Editing a minibinder against an IS200-like transposase domain

The target was a bacterial transposase IS200-like domain-containing protein: MANVYHGRGYVYSIQYHLVWCVKYRHDIFTGEIEHSMKEILQGIAHEQGVSISEMETGKDHVHLLIECKPQHYIPSIVKAFKGVSARRLFAKYPELKSRLWGGHLWNPSYFVATVSEQTEQQIREYITTQQKK

The starting design was an 88-residue minibinder: QEEEENKLKITIVKMEEVDEDDDGGVDININVEIRVKGKKITEEQKELFKELKKKLKKDLKKELIKYNEENGKIKKFTIKIKIIYEIQ

Predicted structure:
Amino acid sequence: MANVYHGRGYVYSIQYHLVWCVKYRHDIFTGEIEHSMKEILQGIAHEQGVSISEMETGKDHVHLLIECKPQHYIPSIVKAFKGVSARRLFAKYPELKSRLWGGHLWNPSYFVATVSEQTEQQIREYITTQQKK
Amino acid sequence: QEEEENKLKITIVKMEEVDEDDDGGVDININVEIRVKGKKITEEQKELFKELKKKLKKDLKKELIKYNEENGKIKKFTIKIKIIYEIQ
Repeated sequence: MANVYHGRGYVYSIQYHLVWCVKYRHDIFTGEIEHSMKEILQGIAHEQGVSISEMETGKDHVHLLIECKPQHYIPSIVKAFKGVSARRLFAKYPELKSRLWGGHLWNPSYFVATVSEQTEQQIREYITTQQKK
Repeated sequence: QEEEENKLKITIVKMEEVDEDDDGGVDININVEIRVKGKKITEEQKELFKELKKKLKKDLKKELIKYNEENGKIKKFTIKIKIIYEIQ
């Protein structure tokens, strides 16, 4: 469930779905490695000042539902999640580098999705606020 | 116009796909769905959502251009916005 955040007299929720894939669709997230990756991702979230409300690791994918403050720059957050997680996982399991051609854990592409519910009045306010000649 | 029982449920879904190539350049594809659910949707309300689509596309384009002026990595981008009406 999305949390409602209060700031400067406004009420809104900021949620992002982040999705990215393991390079070459290698099945690396099993057992201990999957557990370690989840712990690593939680640590990164804490360091970045974001919260993870849902986390799922498939055999070759990561799905995060995160909640952010308005000042967070999502591309930087994604870079941190992907870059730091790869470095920390390789540090813990050095043998993974020989299993992953080129030494890259993650596909360079990623998806960001957000879902918001709006009222008709909120939409009218949005449209009206910036209607200038 | 206000109708006491005509409450619309409006859900905006935005999906951004960022494809980075080996040179560090990116292609950005933004797909937005404006999902409108209600018992009836008036022509005035449909015009409201058409204006929303237009303004949202303009604002998203401005944000991407500003981002690229600061970072210089966007090779191209697309923005597609779709309105979906679900009448109950």

All structures and binding effects described here were predicted by computation, and none was measured.

The binder's first strand paired with a target strand, its Ile10, Ile12, Lys14, Glu16 and Val18 making backbone hydrogen bonds to target Gln118, Ser116, Thr114, Val112 and Tyr110, respectively. Its second helix laid Leu48, Phe49, Leu52 and Lys55 against the target helix bearing Ile123, Tyr126 and Ile127, while binder Tyr67 reached target Tyr73. Each step edited the parent, meaning the best binder so far. Below, residues belong to the binder unless marked as the target's.

1. L8I changed a loop leucine that grazed target Glu120, and E16K reversed the charge of the residue paired with target Val112. Against the target, this form was predicted to perform far worse than the parent, which stayed. No reliable pose emerged. Lysine can make the same backbone bonds as glutamate, so a side-chain effect seemed likely, at either site.

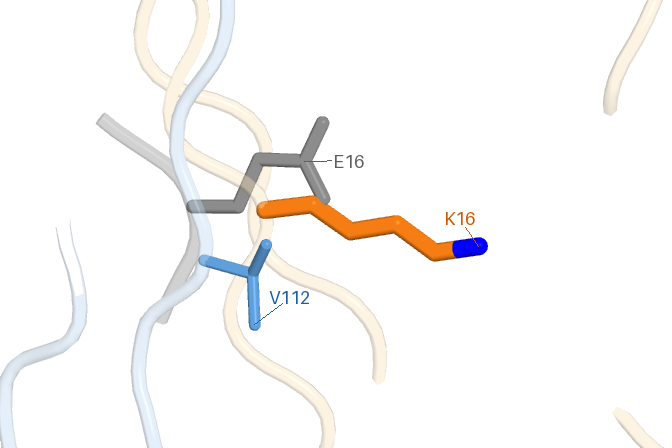
E16K beside target Val112, with the old side chain gray, the new one orange and target residues blue. The close-ups each come from a single predicted structure, whose polar contacts are dashed; the text follows the consensus of the predictions, so the two can differ.

2. I12H replaced a strand residue resting on target Gln118, and K55M replaced a lysine lying across target Tyr126, Ile127 and Gln130. Modelled in complex, the variant was seemingly a much weaker binder and was discarded. Its placement was uncertain. Losing the strand-favoring isoleucine may have hurt, though the two edits were not separated.

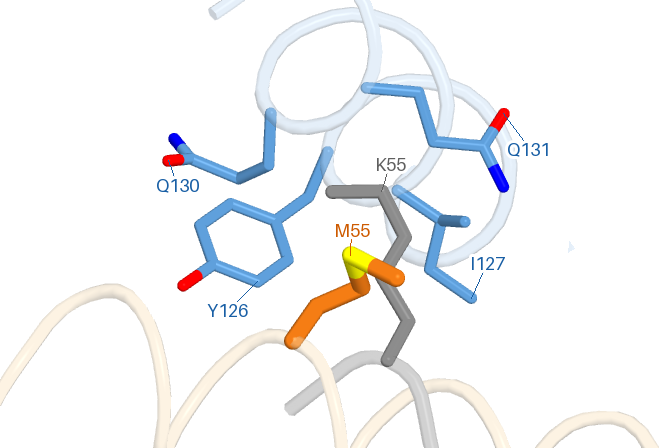
K55M with target Tyr126, Ile127, Gln130 and Gln131.

3. E16M altered the backbone partner of target Val112, and N71M altered a helix residue with no lasting target contact. The predicted call was greatly enhanced binding, and this became the parent. Met16 kept the backbone bond, while Met71 settled against target Tyr73, Pro75 and Lys79. Leu56 now met target Tyr126, and Lys66 replaced Tyr67 against target Tyr73. A flexible, nonpolar methionine plausibly suited those rings and the lysine's carbon chain, but removing the charge at position 16 could also have helped.

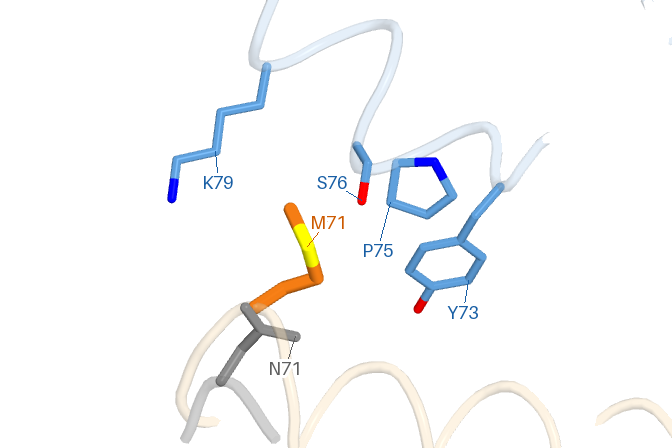
N71M with target Tyr73, Pro75, Ser76 and Lys79, the old binder overlaid on the new pose.

4. K14R lengthened a residue that paired with and leaned on target Thr114, while V32I enlarged a second-strand residue lacking steady target contact. The variant was one to drop, with far poorer predicted binding. It found no dependable pose. An extra methyl group might have crowded the binder's own fold, but the contacts offered no explanation.

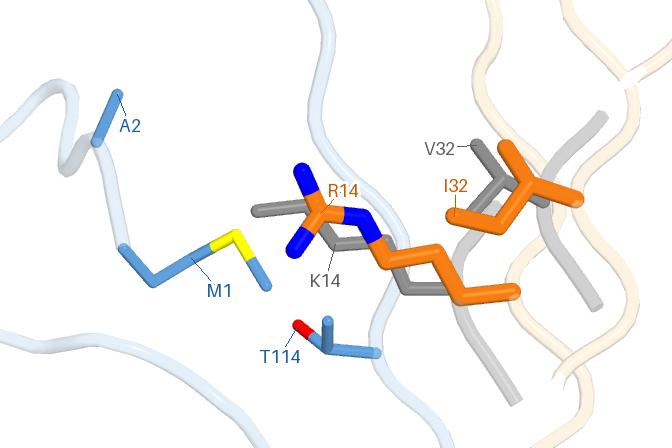
K14R and V32I overlaid on the parent's pose, with target Met1, Ala2 and Thr114.

5. K7P changed a loop residue without a regular target partner, while V13T and M15K changed strand residues touching target Val115 and Phe111. This form was computed to perform far worse against the target and was set aside. It could not be placed with confidence. Polar side chains probably matched that nonpolar strip poorly, although proline may also have strained the loop.

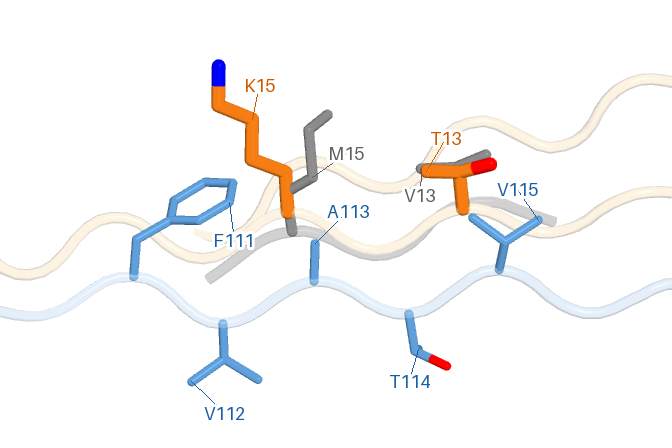
M15K and V13T overlaid on the parent's pose, along target Phe111 to Val115.

6. K14R, opposite target Thr114, came with F49M and E51L, where the old residues lay against target Ile123 and Ile127. The modelled variant seemed about the same as a binder, so the parent stayed. Arg14 kept its contacts and added target Met1, Met49 only brushed target Ile123, and Leu51 still met target Ile127. Small gains and losses may have cancelled. Arginine being tolerated here cast suspicion on V32I in step 4.

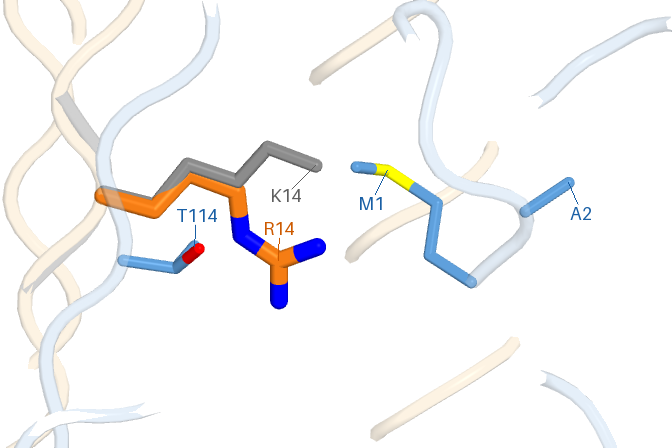
K14R with target Met1, Ala2 and Thr114.

7. M15L edited the neighbor of target Phe111, K66F that of target Tyr73, and M71Y the methionine spanning target Tyr73, Pro75 and Lys79. The prediction was reduced binding, and the parent was retained. Leu15 and Phe66 kept their partners. Tyr71 stayed on target Pro75 and hydrogen-bonded to target Tyr110, but left target Tyr73 and Lys79. Despite some new contacts nearby, a rigid ring perhaps fitted less well than methionine.

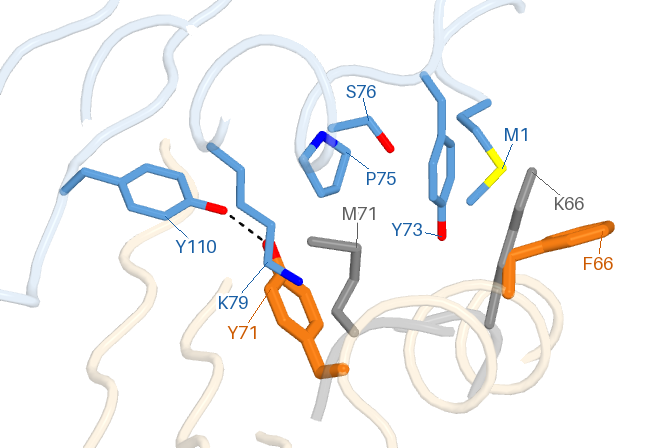
M71Y and K66F with target Tyr73, Pro75, Ser76, Lys79 and Tyr110.

8. L48K replaced a leucine nestled among target Glu120, Ile123, Arg124 and Ile127, and K55R replaced the lysine on target Tyr126 and Ile127. The variant was dropped, being expected to bind far less well. Neither new side chain held a steady target contact. A positive charge beside the target's isoleucines and arginine was a likely cause.

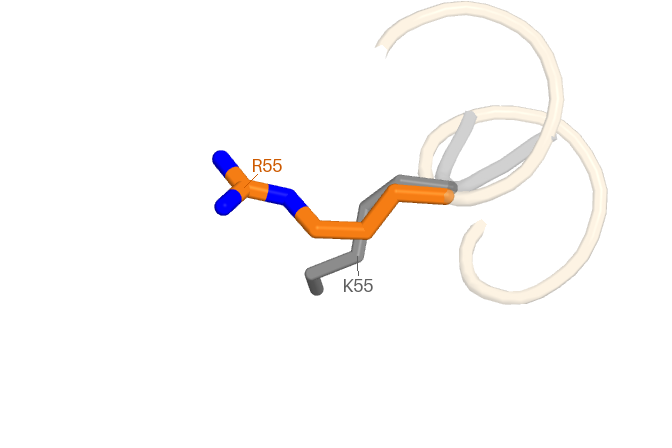
K55R, with the old binder overlaid on the new pose.

9. M16K changed the residue paired with target Val112, and M71G removed the side chain touching target Tyr73, Pro75 and Lys79. Against the target, predicted performance fell far below the parent's, and the edits were discarded. No trustworthy pose remained. This supported the value of the methionines from step 3 without showing which mattered more. Glycine also tends to destabilize helices.

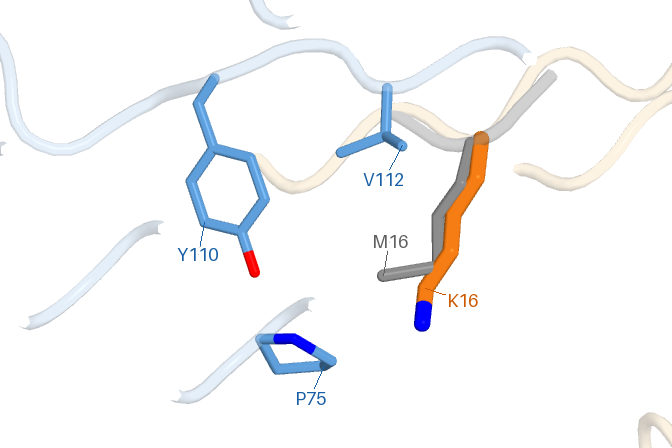
M16K overlaid on the parent's pose, with target Pro75, Tyr110 and Val112.

10. L48T shortened the leucine beside target Ile123 and Ile127, and D59L replaced an aspartate hydrogen-bonded to target Tyr126. In the model, this was seemingly a far weaker binder, and it was not kept. Its position on the target was unresolved. Threonine offers less nonpolar surface and a leucine side chain cannot hydrogen-bond, so either edit could have loosened the helix's hold.

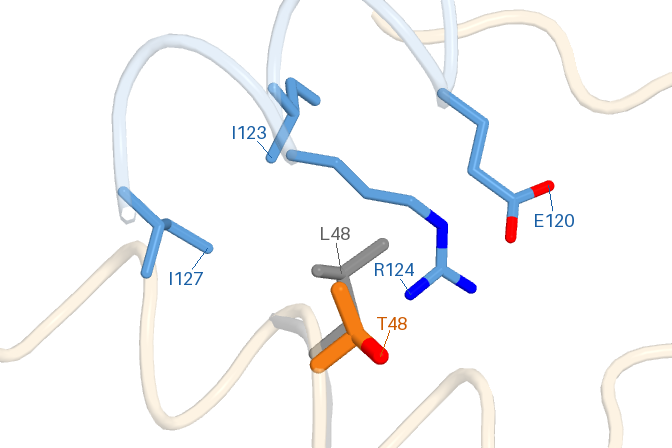
L48T overlaid on the parent's pose, with target Glu120, Ile123, Arg124 and Ile127.

11. I12R changed the backbone partner of target Ser116, while K55R and L56P changed helix residues resting on target Tyr126. The computed verdict was sharply reduced binding, leaving the parent in place. The binder shifted: Arg12 merely grazed target Thr114, Arg55 and Pro56 had no lasting target contact, and Ile10 lost its pairing with target Gln118. Proline lacks the backbone amide hydrogen a helix needs, making it a natural suspect.

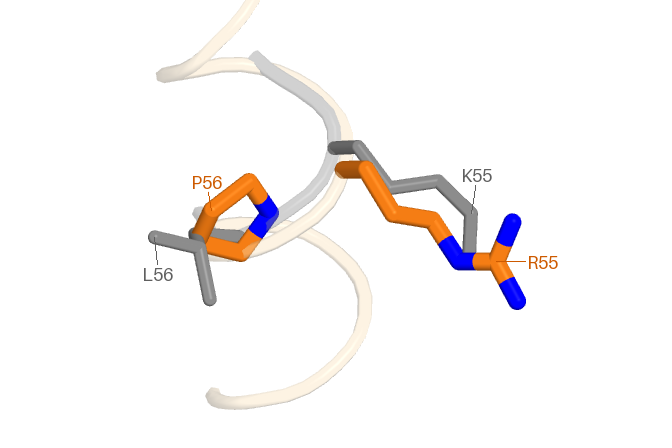
K55R and L56P, with the old binder overlaid on the new pose.

12. V18K replaced a valine that paired with and lay against target Tyr110, and L52I reshaped a leucine touching target Ile123 and Tyr126. This variant was a drop, predicted to bind much more weakly. No convincing complex formed. Charge at position 18 or branching near the helix backbone at position 52 could have spoiled the fit.

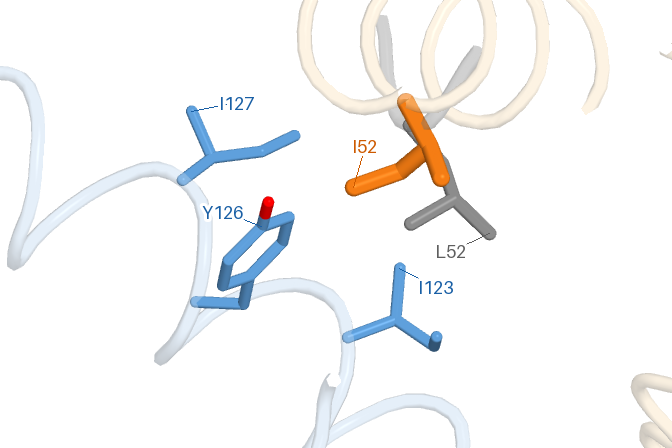
L52I with target Ile123, Tyr126 and Ile127.

13. I12M, E17H and E20Q changed strand residues that met target Ser116, Phe111 and Pro108, respectively. This form was predicted to perform on a par with the parent, which stayed. Those contacts survived, Met12 reached target Val4, and Gln20 added a backbone hydrogen bond with target Ser109, while Leu56 left target Tyr126. These sites apparently allowed some variety while the strands remained paired.

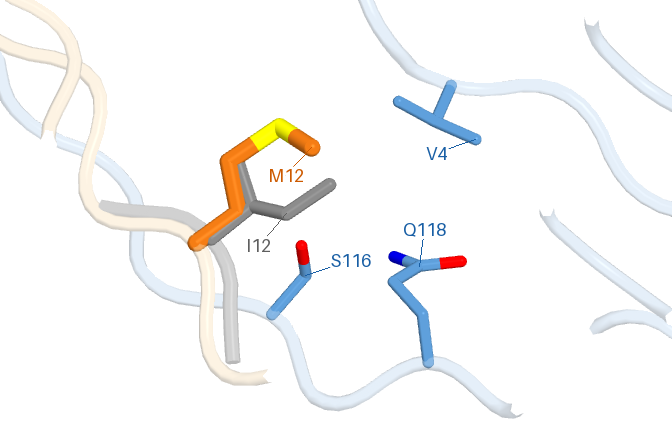
I12M with target Val4, Ser116 and Gln118.

14. V13G removed the side chain on target Val115, and V18K replaced the one on target Tyr110. Modelled with the target, the variant appeared a far weaker binder and was rejected. It had no well-defined pose. Valines favor strands and supply nonpolar surface, so both losses may have counted. V18K had now featured in two large predicted declines, though never alone.

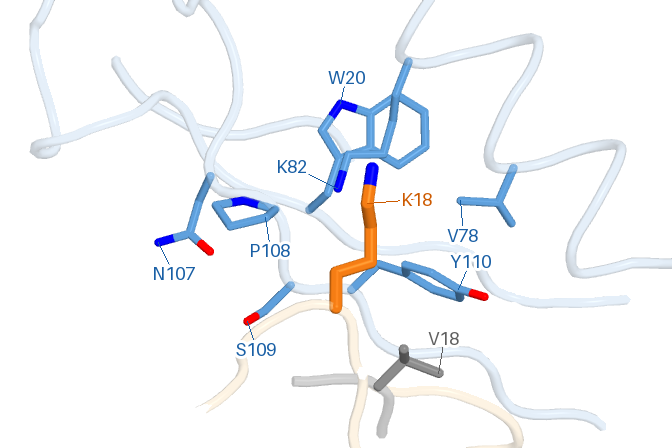
V18K overlaid on the parent's pose, with target residues including Trp20, Val78, Lys82 and Tyr110.

15. D19A replaced an aspartate hydrogen-bonded to target Ser109, D22E lengthened a loop residue without steady target contact, and L48H replaced the leucine beside target Ile123 and Ile127. The predicted call was greatly reduced binding, so the parent stood. The complex was too uncertain to read. A more polar residue at position 48 again looked unsuitable, although losing the aspartate may have contributed.

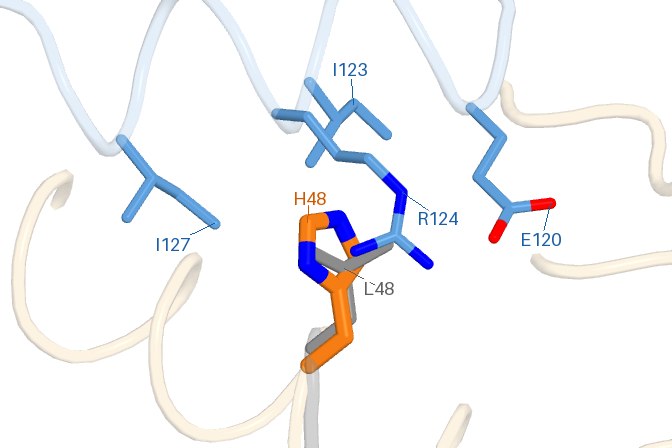
L48H overlaid on the parent's pose, with target Glu120, Ile123, Arg124 and Ile127.

16. M16R changed the partner of target Val112, K66R the lysine on target Tyr73, and M71E the methionine on target Tyr73, Pro75 and Lys79. The variant was let go, its computed binding far worse. No credible pose was found. As in step 9, losing both methionines probably removed useful nonpolar surface, and any attraction between Glu71 and target Lys79 did not make up for it.

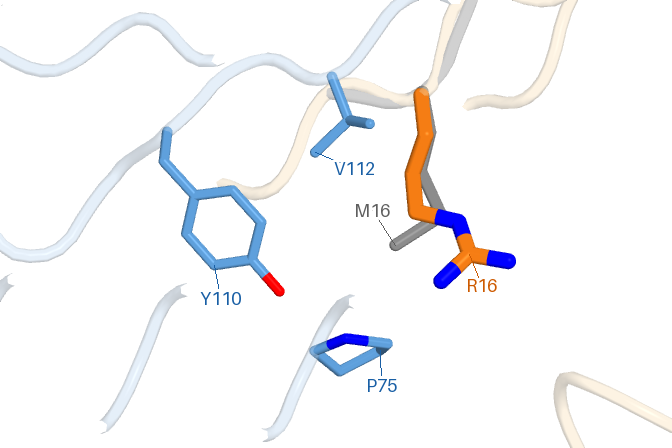
M16R overlaid on the parent's pose, with target Pro75, Tyr110 and Val112.

17. E20N shortened a residue lying on target Pro108, and L60K put a charge on a helix position with no persistent target contact. Against the target, this form was predicted to do worse, and the parent remained. Asn20 hydrogen-bonded to the backbone of target Pro108, and Lys60 gained no partner. Lys66 and Met71 lost target Tyr73, and Tyr67 lost target Pro75, suggesting that Leu60 may have helped position that end of the helix.

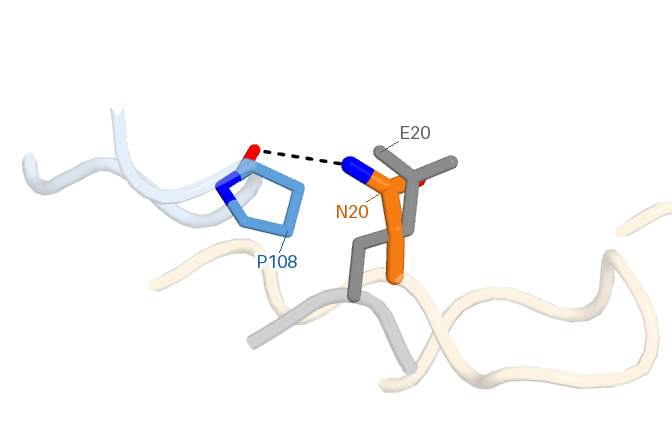
E20N with target Pro108.

18. D19H and Q45R replaced residues hydrogen-bonded to target Ser109 and Glu120, respectively, and E70K replaced one that skimmed target Tyr73. The modelled variant was seemingly a stronger binder and became the parent. His19 kept the hydrogen bond and also leaned on target Pro108, Arg45 formed a salt bridge with target Glu120, and Lys70 lay against target Tyr73. Leu8 closed on target Glu120, while Lys14 and Glu20 lost some packing. Charge pairing and added packing plausibly helped, but no edit was isolated.

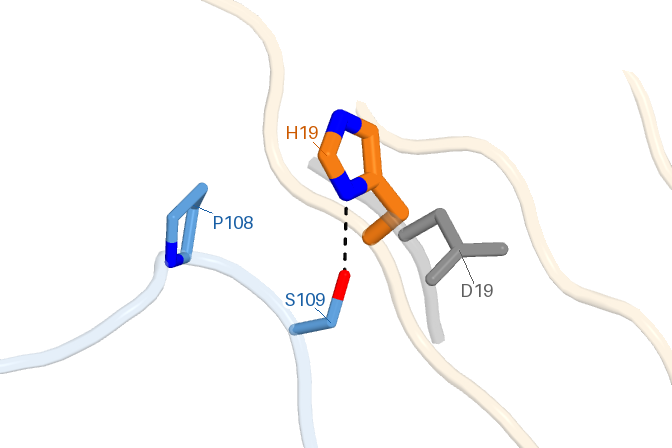
D19H with target Pro108 and Ser109.

The best design came from step 18 and carried E16M, D19H, Q45R, E70K and N71M. Its interface was confidently modelled, and it was predicted to bind far better than the start.

Its sequence was: QEEEENKLKITIVKMMEVHEDDDGGVDININVEIRVKGKKITEERKELFKELKKKLKKDLKKELIKYNEKMGKIKKFTIKIKIIYEIQ

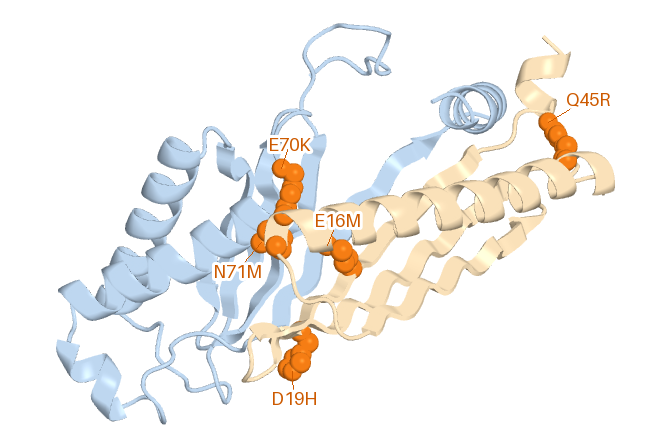
The whole final complex, with the target pale blue, the binder pale orange and side chains differing from the start as orange spheres.

The predictions favored a binder that paired a strand with the target's and covered the neighboring surfaces with a helix. Because edits always came in groups, preferences at single positions remained inferences. Along the strand, positions 10, 12, 14, 16 and 18 carried the backbone bonds. The favored side chains were nonpolar at 13, 15, 16 and 18, with a hydrogen-bonding residue at 19 for target Ser109.

Along the helix, the predictions favored Leu48 and Leu52 against the patch around target Ile123, with Lys55 and Asp59 at target Tyr126. The best design added a positive charge at 45 for target Glu120, a long side chain at 70 for target Tyr73, and flexible methionine at 71 over target Pro75. The models argued against polar or charged replacements at 48, positive charge at 16 or 18, glycine or proline within the contacting strand and helix, and casual changes to nonpolar residues such as Val32 and Leu60, which may have supported the binder's own fold.